# Shaping a minibinder for an RNase H type-1 domain protein

Our target is an RNase H type-1 domain-containing protein from Digitaria exilis, and we may be looking at just one domain of it.

Its sequence is: MGRFHLCILWPFSGQLMPALSSWRQSKGQSPELRKRIHTWRPPPEGMVKLNCDGGFCAENMTGSTGAVLRSSEGSFLGAVMRGIPSMSSALVAESEACRDGLRLTLMRGGPEHVILESDSLQLVSLWKDRCKQRSEIATILDEMQEMVTALPSVTFVHATVV

Our binder has three helices and 66 residues, and starts as: MPPPTPEDLENLDRVFNALVALDPDDRRDLYRVLADTTERAAREQGENVPAREAYAAFQRGARLMQ

The predicted pose of the binder on its target:
Amino acid sequence: MGRFHLCILWPFSGQLMPALSSWRQSKGQSPELRKRIHTWRPPPEGMVKLNCDGGFCAENMTGSTGAVLRSSEGSFLGAVMRGIPSMSSALVAESEACRDGLRLTLMRGGPEHVILESDSLQLVSLWKDRCKQRSEIATILDEMQEMVTALPSVTFVHATVV
Amino acid sequence: MPPPTPEDLENLDRVFNALVALDPDDRRDLYRVLADTTERAAREQGENVPAREAYAAFQRGARLMQ
Repeated sequence: MGRFHLCILWPFSGQLMPALSSWRQSKGQSPELRKRIHTWRPPPEGMVKLNCDGGFCAENMTGSTGAVLRSSEGSFLGAVMRGIPSMSSALVAESEACRDGLRLTLMRGGPEHVILESDSLQLVSLWKDRCKQRSEIATILDEMQEMVTALPSVTFVHATVV
Repeated sequence: MPPPTPEDLENLDRVFNALVALDPDDRRDLYRVLADTTERAAREQGENVPAREAYAAFQRGARLMQ
């Protein structure tokens, strides 16, 4: 598992579009593409949605984080991914992914109203109870709280599994 | 590393929307094509981005946008 950053992709974005076009032509496909069957639900107008995912491999105790930020219209606003060579649990990976996503949102610099989604019910529950008890991820939750305070609003919700 | 331009973000938006619109077999095929393109483009600019790492980045980005 190596370090993964979407920053390795955007310097070459201008060459990716011709590659996509050539691939479509080689497949004989119409420019009109089939919509994906059932996926992402956009946030209310004027808000942004931040989807986060943490990965954990117990065999070698490694992890990864990923986060994607999109507008209410579905436009891609940014993403971050990171490989972590020493990871202790899936819960830590999920919490670090959410922290990375909040950091990405803050780096944009706009006054964002954010819906933060995680597929970890445990993480969302620990976030809600963070003032009442200290968990193994308490330091990460403290950092997330500081970032949340710097944004106009953040609503942290459990995402429905697709 | 400089931040992405608005054009970079628009290009990536188009690429990821195309990926998530495909069925799994076509998506895997496109991951390979884009990853190979990234590796070659990087090499031409004096950078080292192995295709396997670019593939993983496309794959994770597409999964997160679903």

The site combines a largely hydrophobic, mostly helical stretch of the target, from L6 to K27, with a neighbouring sheet that includes D53, V68 and M81. Every structure and binding effect you will meet here is computed, and none is measured at the bench. A script picks the replacements, and each mutant is built from the best design so far and compared with it.

## The target's sheet and helical stretch

Carrying A42L and L64Q, the binder is predicted to attach less firmly. Originally, binder A42 rests against target F12, while binder L64 lies across the sheet at G66, A67 and V68. The mutant has no reliable modelled position, so its contacts are unknown. Leucine may crowd F12, or polar glutamine may suit the sheet poorly.

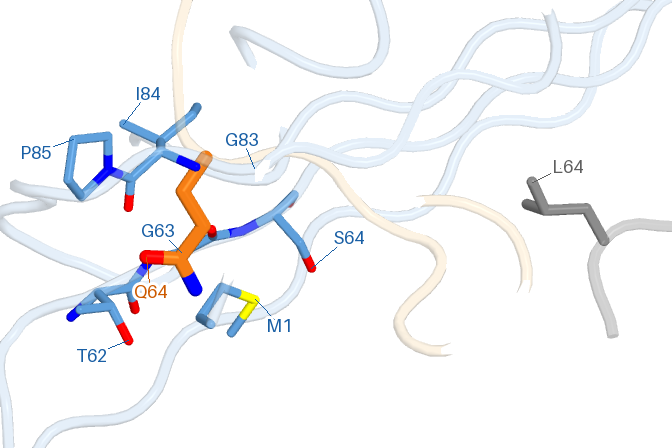
L64Q is laid onto the earlier design's pose near target S64, G83 and I84, with the old side chain gray, the new one orange and target residues blue. Each close-up shows one of several predicted models, with close polar atoms joined by dashes; the text goes by what most predictions agree on, which may be fewer bonds.

The set L34T, T37V and R60E underperforms the starting design in the prediction, with no convincing placement. Binder L34 and T37 normally share target L16, and binder R60 forms a salt bridge with target D53. Threonine offers less hydrophobic surface than leucine, and glutamate could repel D53, but we cannot separate these effects.

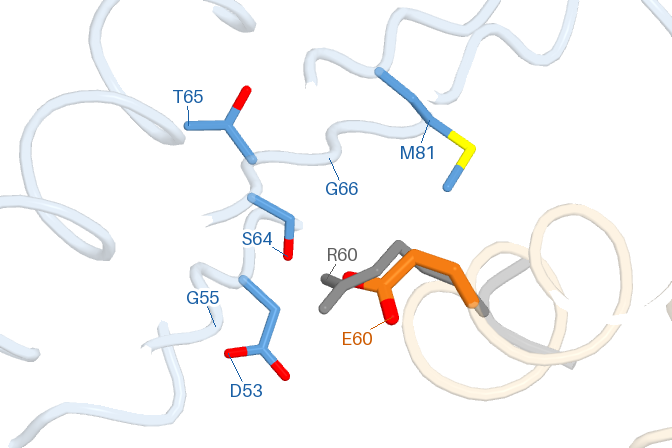
R60E is shown with target D53, S64 and M81.

When you put R14E and A57H into the binder, predicted affinity falls. The original arginine lies along target M17 and the alanine against target L9. How the mutant would sit is uncertain, though a polar ring may be awkward where a small methyl group meets leucine.

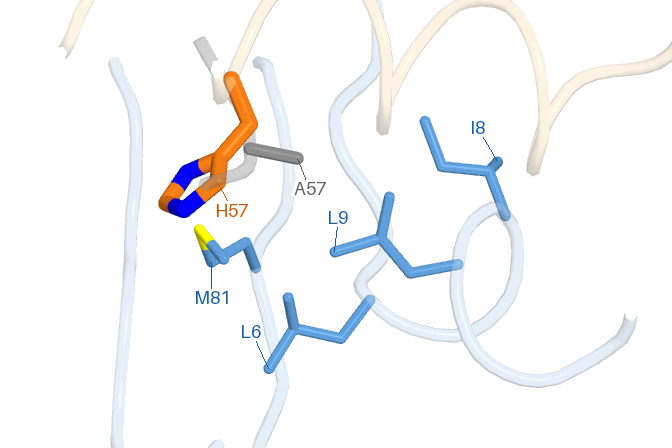
A57H is laid onto the earlier design's pose beside target L6, I8, L9 and M81.

For the mutant with F16V and D29W, computed affinity is lower, and again no trustworthy complex emerges. Binder F16 normally covers target L9, which valine may struggle to reach. Binder D29 hydrogen-bonds to target W23 and pairs with K27, and tryptophan cannot supply that negative charge.

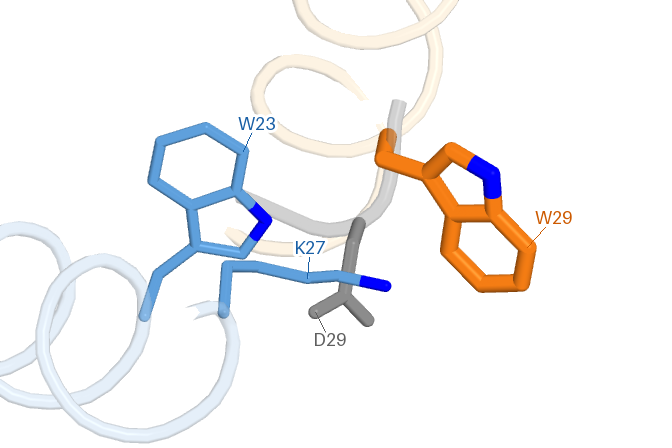
D29W is shown with target W23 and K27.

Carrying R14D and R60A, the binder is expected to attach more firmly, and this becomes the best design so far. Binder position 14 still touches target M17. Alanine 60 gives up the salt bridge to target D53 and the hydrogen bond to S64, and only grazes M81. Meanwhile, binder L12 gains target L9 and binder A57 gains target C7. Perhaps removing the arginine lets the helices settle differently. Its salt bridge, at least, appears dispensable.

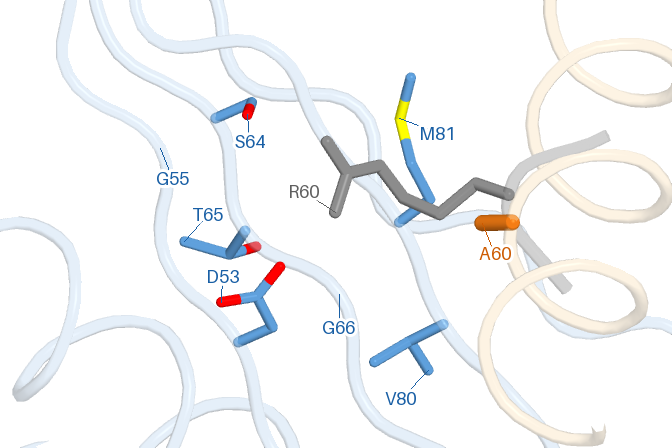
R60A is shown with target D53, S64 and M81.

The combination M1P, D13G and A60M outperforms that design by a wide predicted margin, so we carry it forward. The binder's first residue moves from target P11 to I8. Glycine 13 barely meets target F76, losing the aspartate's packing and its hydrogen bond to that residue's backbone. Methionine 60 now lies against target G66 and M81. A flexible hydrophobic chain plausibly suits this patch of sheet, although the three replacements share the credit.

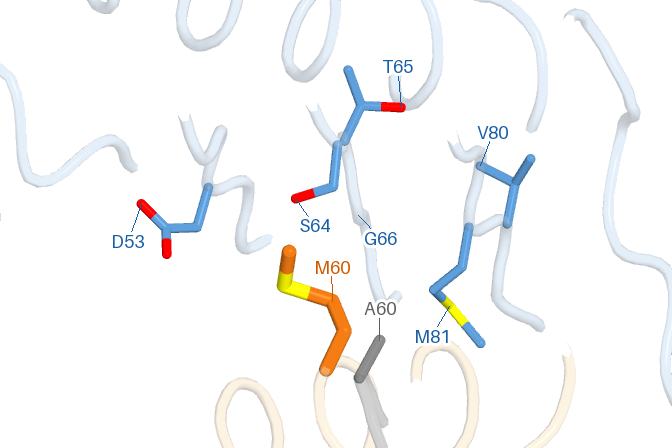
A60M is shown with target D53, G66 and M81.

## Around target L9 and L16

When you put V20A and A57T into the binder, predicted affinity roughly holds, and we keep the previous design. Binder position 20 trades a backbone hydrogen bond with target R36 for a glancing contact. Position 57 shifts from target C7 and M81 to L9. Elsewhere, binder L12 and F16 gain target L6, while binder T37 loses target L16. Gains and losses may simply balance.

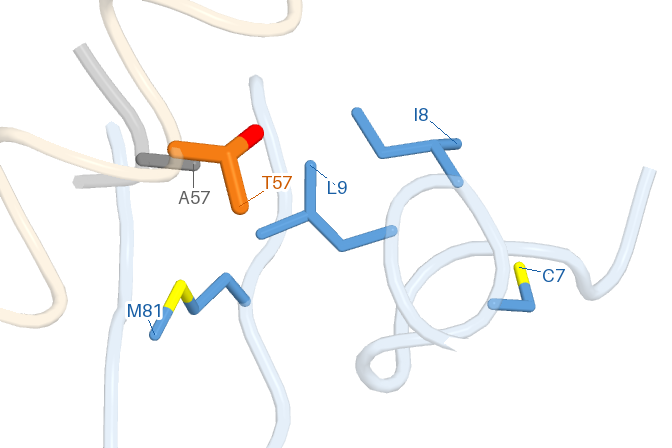
A57T is shown with target C7, I8, L9 and M81.

With P3V, V15G and L34K, modelled affinity is far lower, and the binder finds no dependable position. Binder P3 and V15 make only light contacts beforehand, but L34 rests on target L16. Lysine would bring a charge to that hydrophobic contact, and glycine could loosen the first helix.

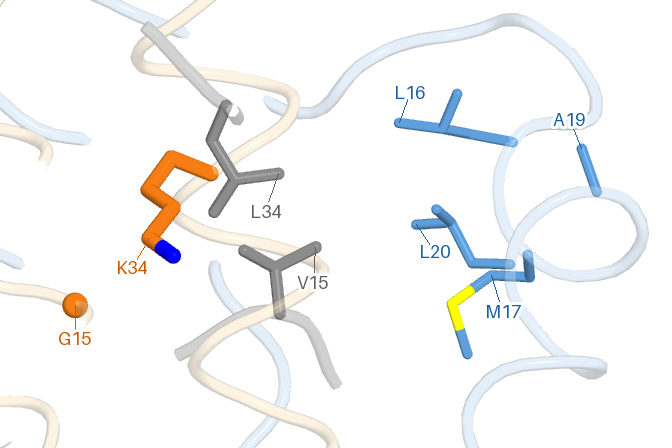
L34K and V15G are shown with target L16, M17, A19 and L20.

Carrying D14R, A57T and F58L, the binder is predicted to hold on more firmly, giving us a new best design so far. The restored arginine touches target M17, just as aspartate does. Threonine 57 meets target I8, L9 and M81, where alanine meets C7 and M81. Leucine 58 keeps target L9 but lets go of L16, and binder P1 picks up target C7. Since A57T also appears in a mutant with little predicted change, its value may depend on its neighbours, perhaps the smaller residue at 58.

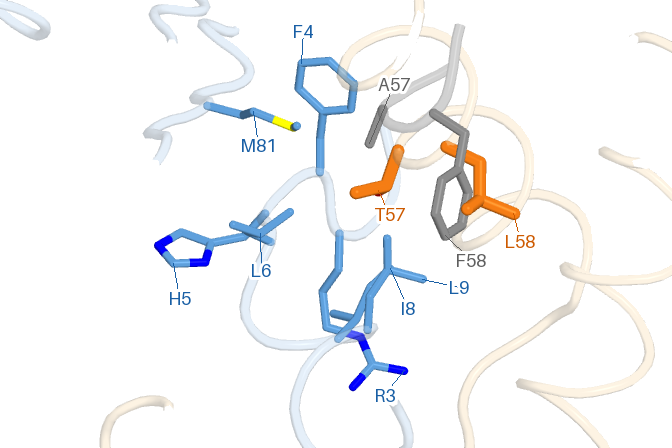
A57T and F58L are shown with target F4, I8, L9 and M81.

## Target W23, F76 and their surroundings

The set A21H, L30V and A42S falls far short of that design in the prediction. Histidine 21 loses alanine's contact with target R36 and only brushes E32 and R34. Valine 30 keeps target L20 and W23, and serine 42 keeps F12. Farther off, binder P1 loses target C7, and binder P2 loses its backbone hydrogen bond to target W10. The binder may be shifting, but the contacts do not identify the cause.

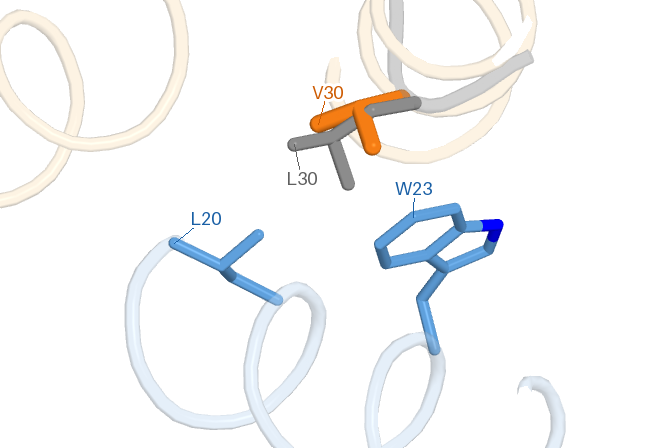
L30V is shown with target L20 and W23.

When you put L9V, L30Y and V33A into the binder, expected affinity drops. Valine 9 keeps target F76 and adds W10 and L77. Tyrosine 30 reaches beyond target L20 and W23 to R24 and K27, while alanine 33 stays on W23. Notice that touching more residues need not mean a better fit. The binder's P1 and P2 again lose their links to target C7 and W10, which may matter.

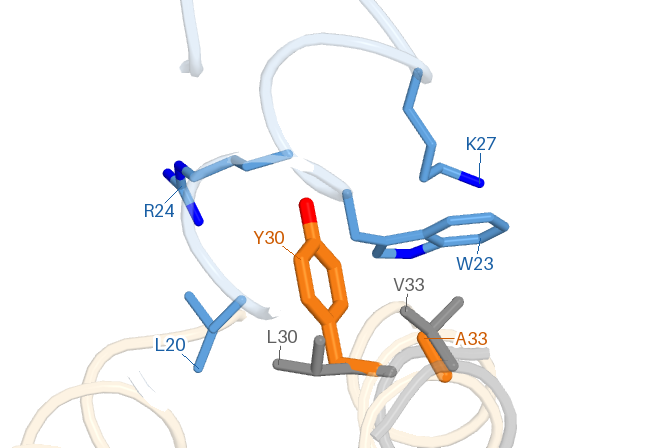
L30Y and V33A are shown with target L20, W23, R24 and K27.

For D26W, A54I and G61Y together, computed affinity is much lower, with no credible bound arrangement. Binder D26 normally rests on target W23 and pairs with K27, so tryptophan removes a salt bridge. Binder A54 only skims target I8 and L9, and G61 skims M81. Those light contacts may mark tight spaces with no room for larger side chains.

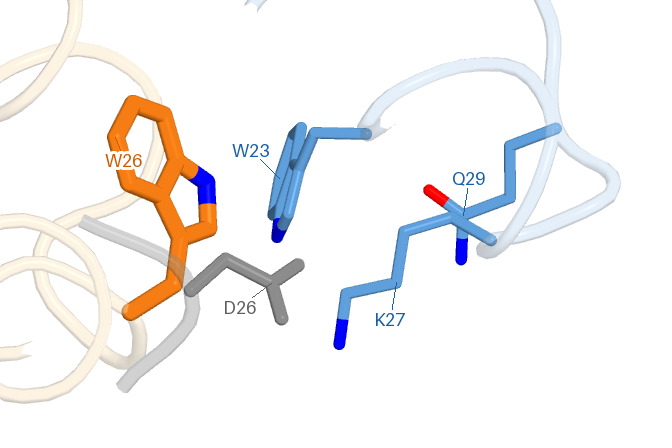
D26W is laid onto the earlier design's pose beside target W23, K27 and Q29.

Carrying L9V and R63Q, the binder is predicted to attach more weakly. Valine still meets target F76, but glutamine loses arginine's salt bridge to target D53 and finds no steady partner. Binder T57 also trades target M81 for F4. The lost charge pair is a plausible cause, yet both mutants containing L9V fare worse, so the shorter side chain may contribute.

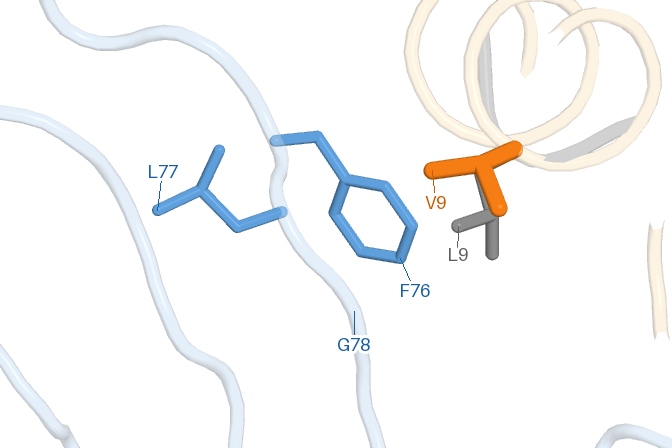
L9V is shown with target F76, L77 and G78.

## The helices facing target I8 and L20

The pair R14W and T57N substantially underperforms the best design so far in the modelling. Tryptophan stays on target M17, and asparagine keeps threonine's partners, target I8, L9 and M81, so the local contacts explain little. Asparagine's polar amide may suit those hydrophobic neighbours poorly. The binder's P1 and P2 also let go of target C7 and W10.

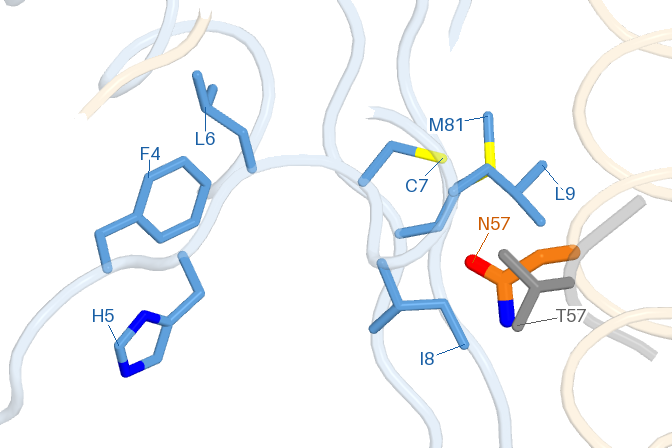
T57N is shown with target I8, L9 and M81.

When you put A18L, D29N and L34P into the binder, predicted affinity falls sharply, and its position becomes uncertain. Leucine may be too large where binder A18 meets target L20. Asparagine removes the charge that pairs with target K27. Proline replaces the leucine on target L16 and could also kink the binder's second helix.

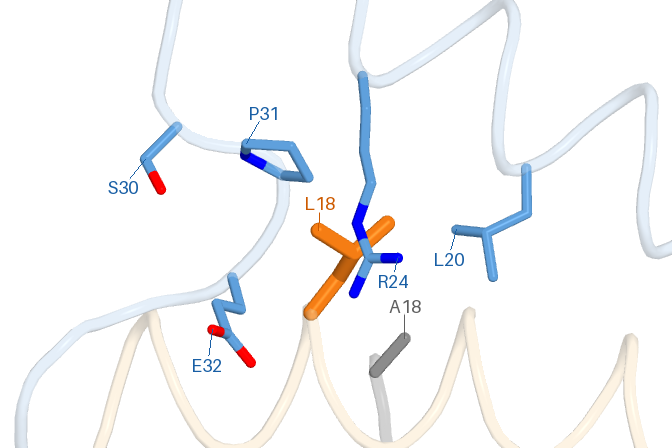
A18L is laid onto the earlier design's pose near target L20, R24 and P31.

With G13E and T57H, computed affinity is far lower. Glutamate presses against target F76, which glycine hardly touches, and binder F16 loses its own contact with F76. Histidine keeps target I8 and L9 but exchanges M81 for R82, and the binder's P1 and P2 lose their links to target C7 and W10. Crowding at either replacement could be displacing the binder.

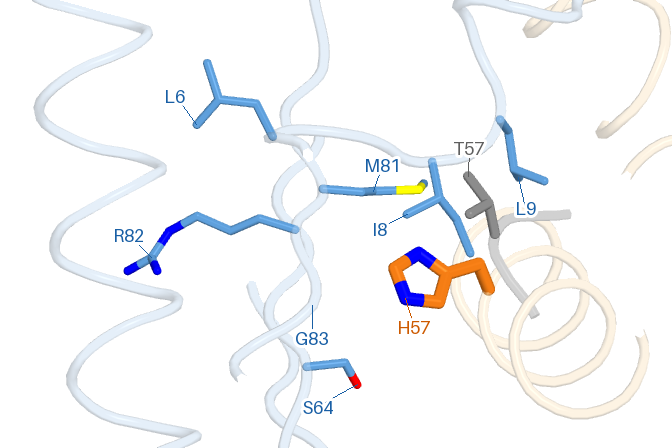
T57H is shown with target I8, L9, M81 and R82.

## What this target wants

The best design overall comes from the D14R, A57T and F58L mutant. It differs from the start by M1P, D13G, A57T, F58L and R60M, has a confidently modelled interface, and is predicted to bind far better.

Its sequence is: PPPPTPEDLENLGRVFNALVALDPDDRRDLYRVLADTTERAAREQGENVPAREAYATLQMGARLMQ

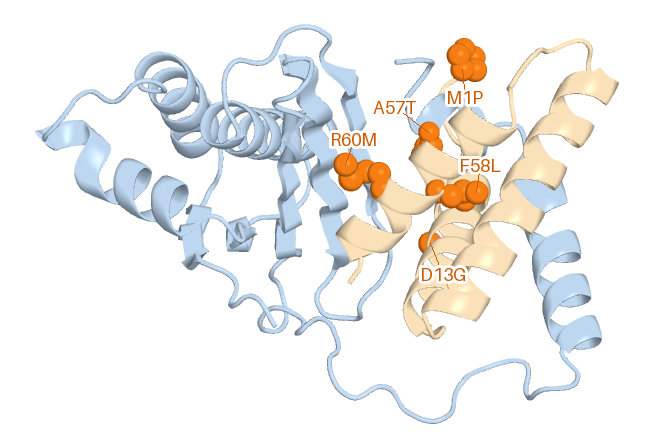
The whole final complex shows the target in pale blue and the binder in pale orange, with side chains that differ from the start as orange spheres.

Because every mutant combines replacements, our lessons about single positions are inferences. The predictions favor a broad hydrophobic face: binder L9 and F16 on target F76, L12 on W10, L30 on L20 and W23, L34 on L16, and L64 on the sheet. They favor methionine at binder position 60 and threonine at 57, both against target M81, with leucine at 58 against target L9. The preferred design also has glycine at 13, and its opening prolines meet target C7 and W10.

Around that face, the predictions favor keeping the charge pairs: binder D26 and D29 with target K27, and binder R63 with target D53. They disfavor combinations that remove those charges, put polar residues or proline at binder position 34, place histidine or asparagine at 57, or enlarge the small residues at 13, 18, 21, 42, 54 and 61.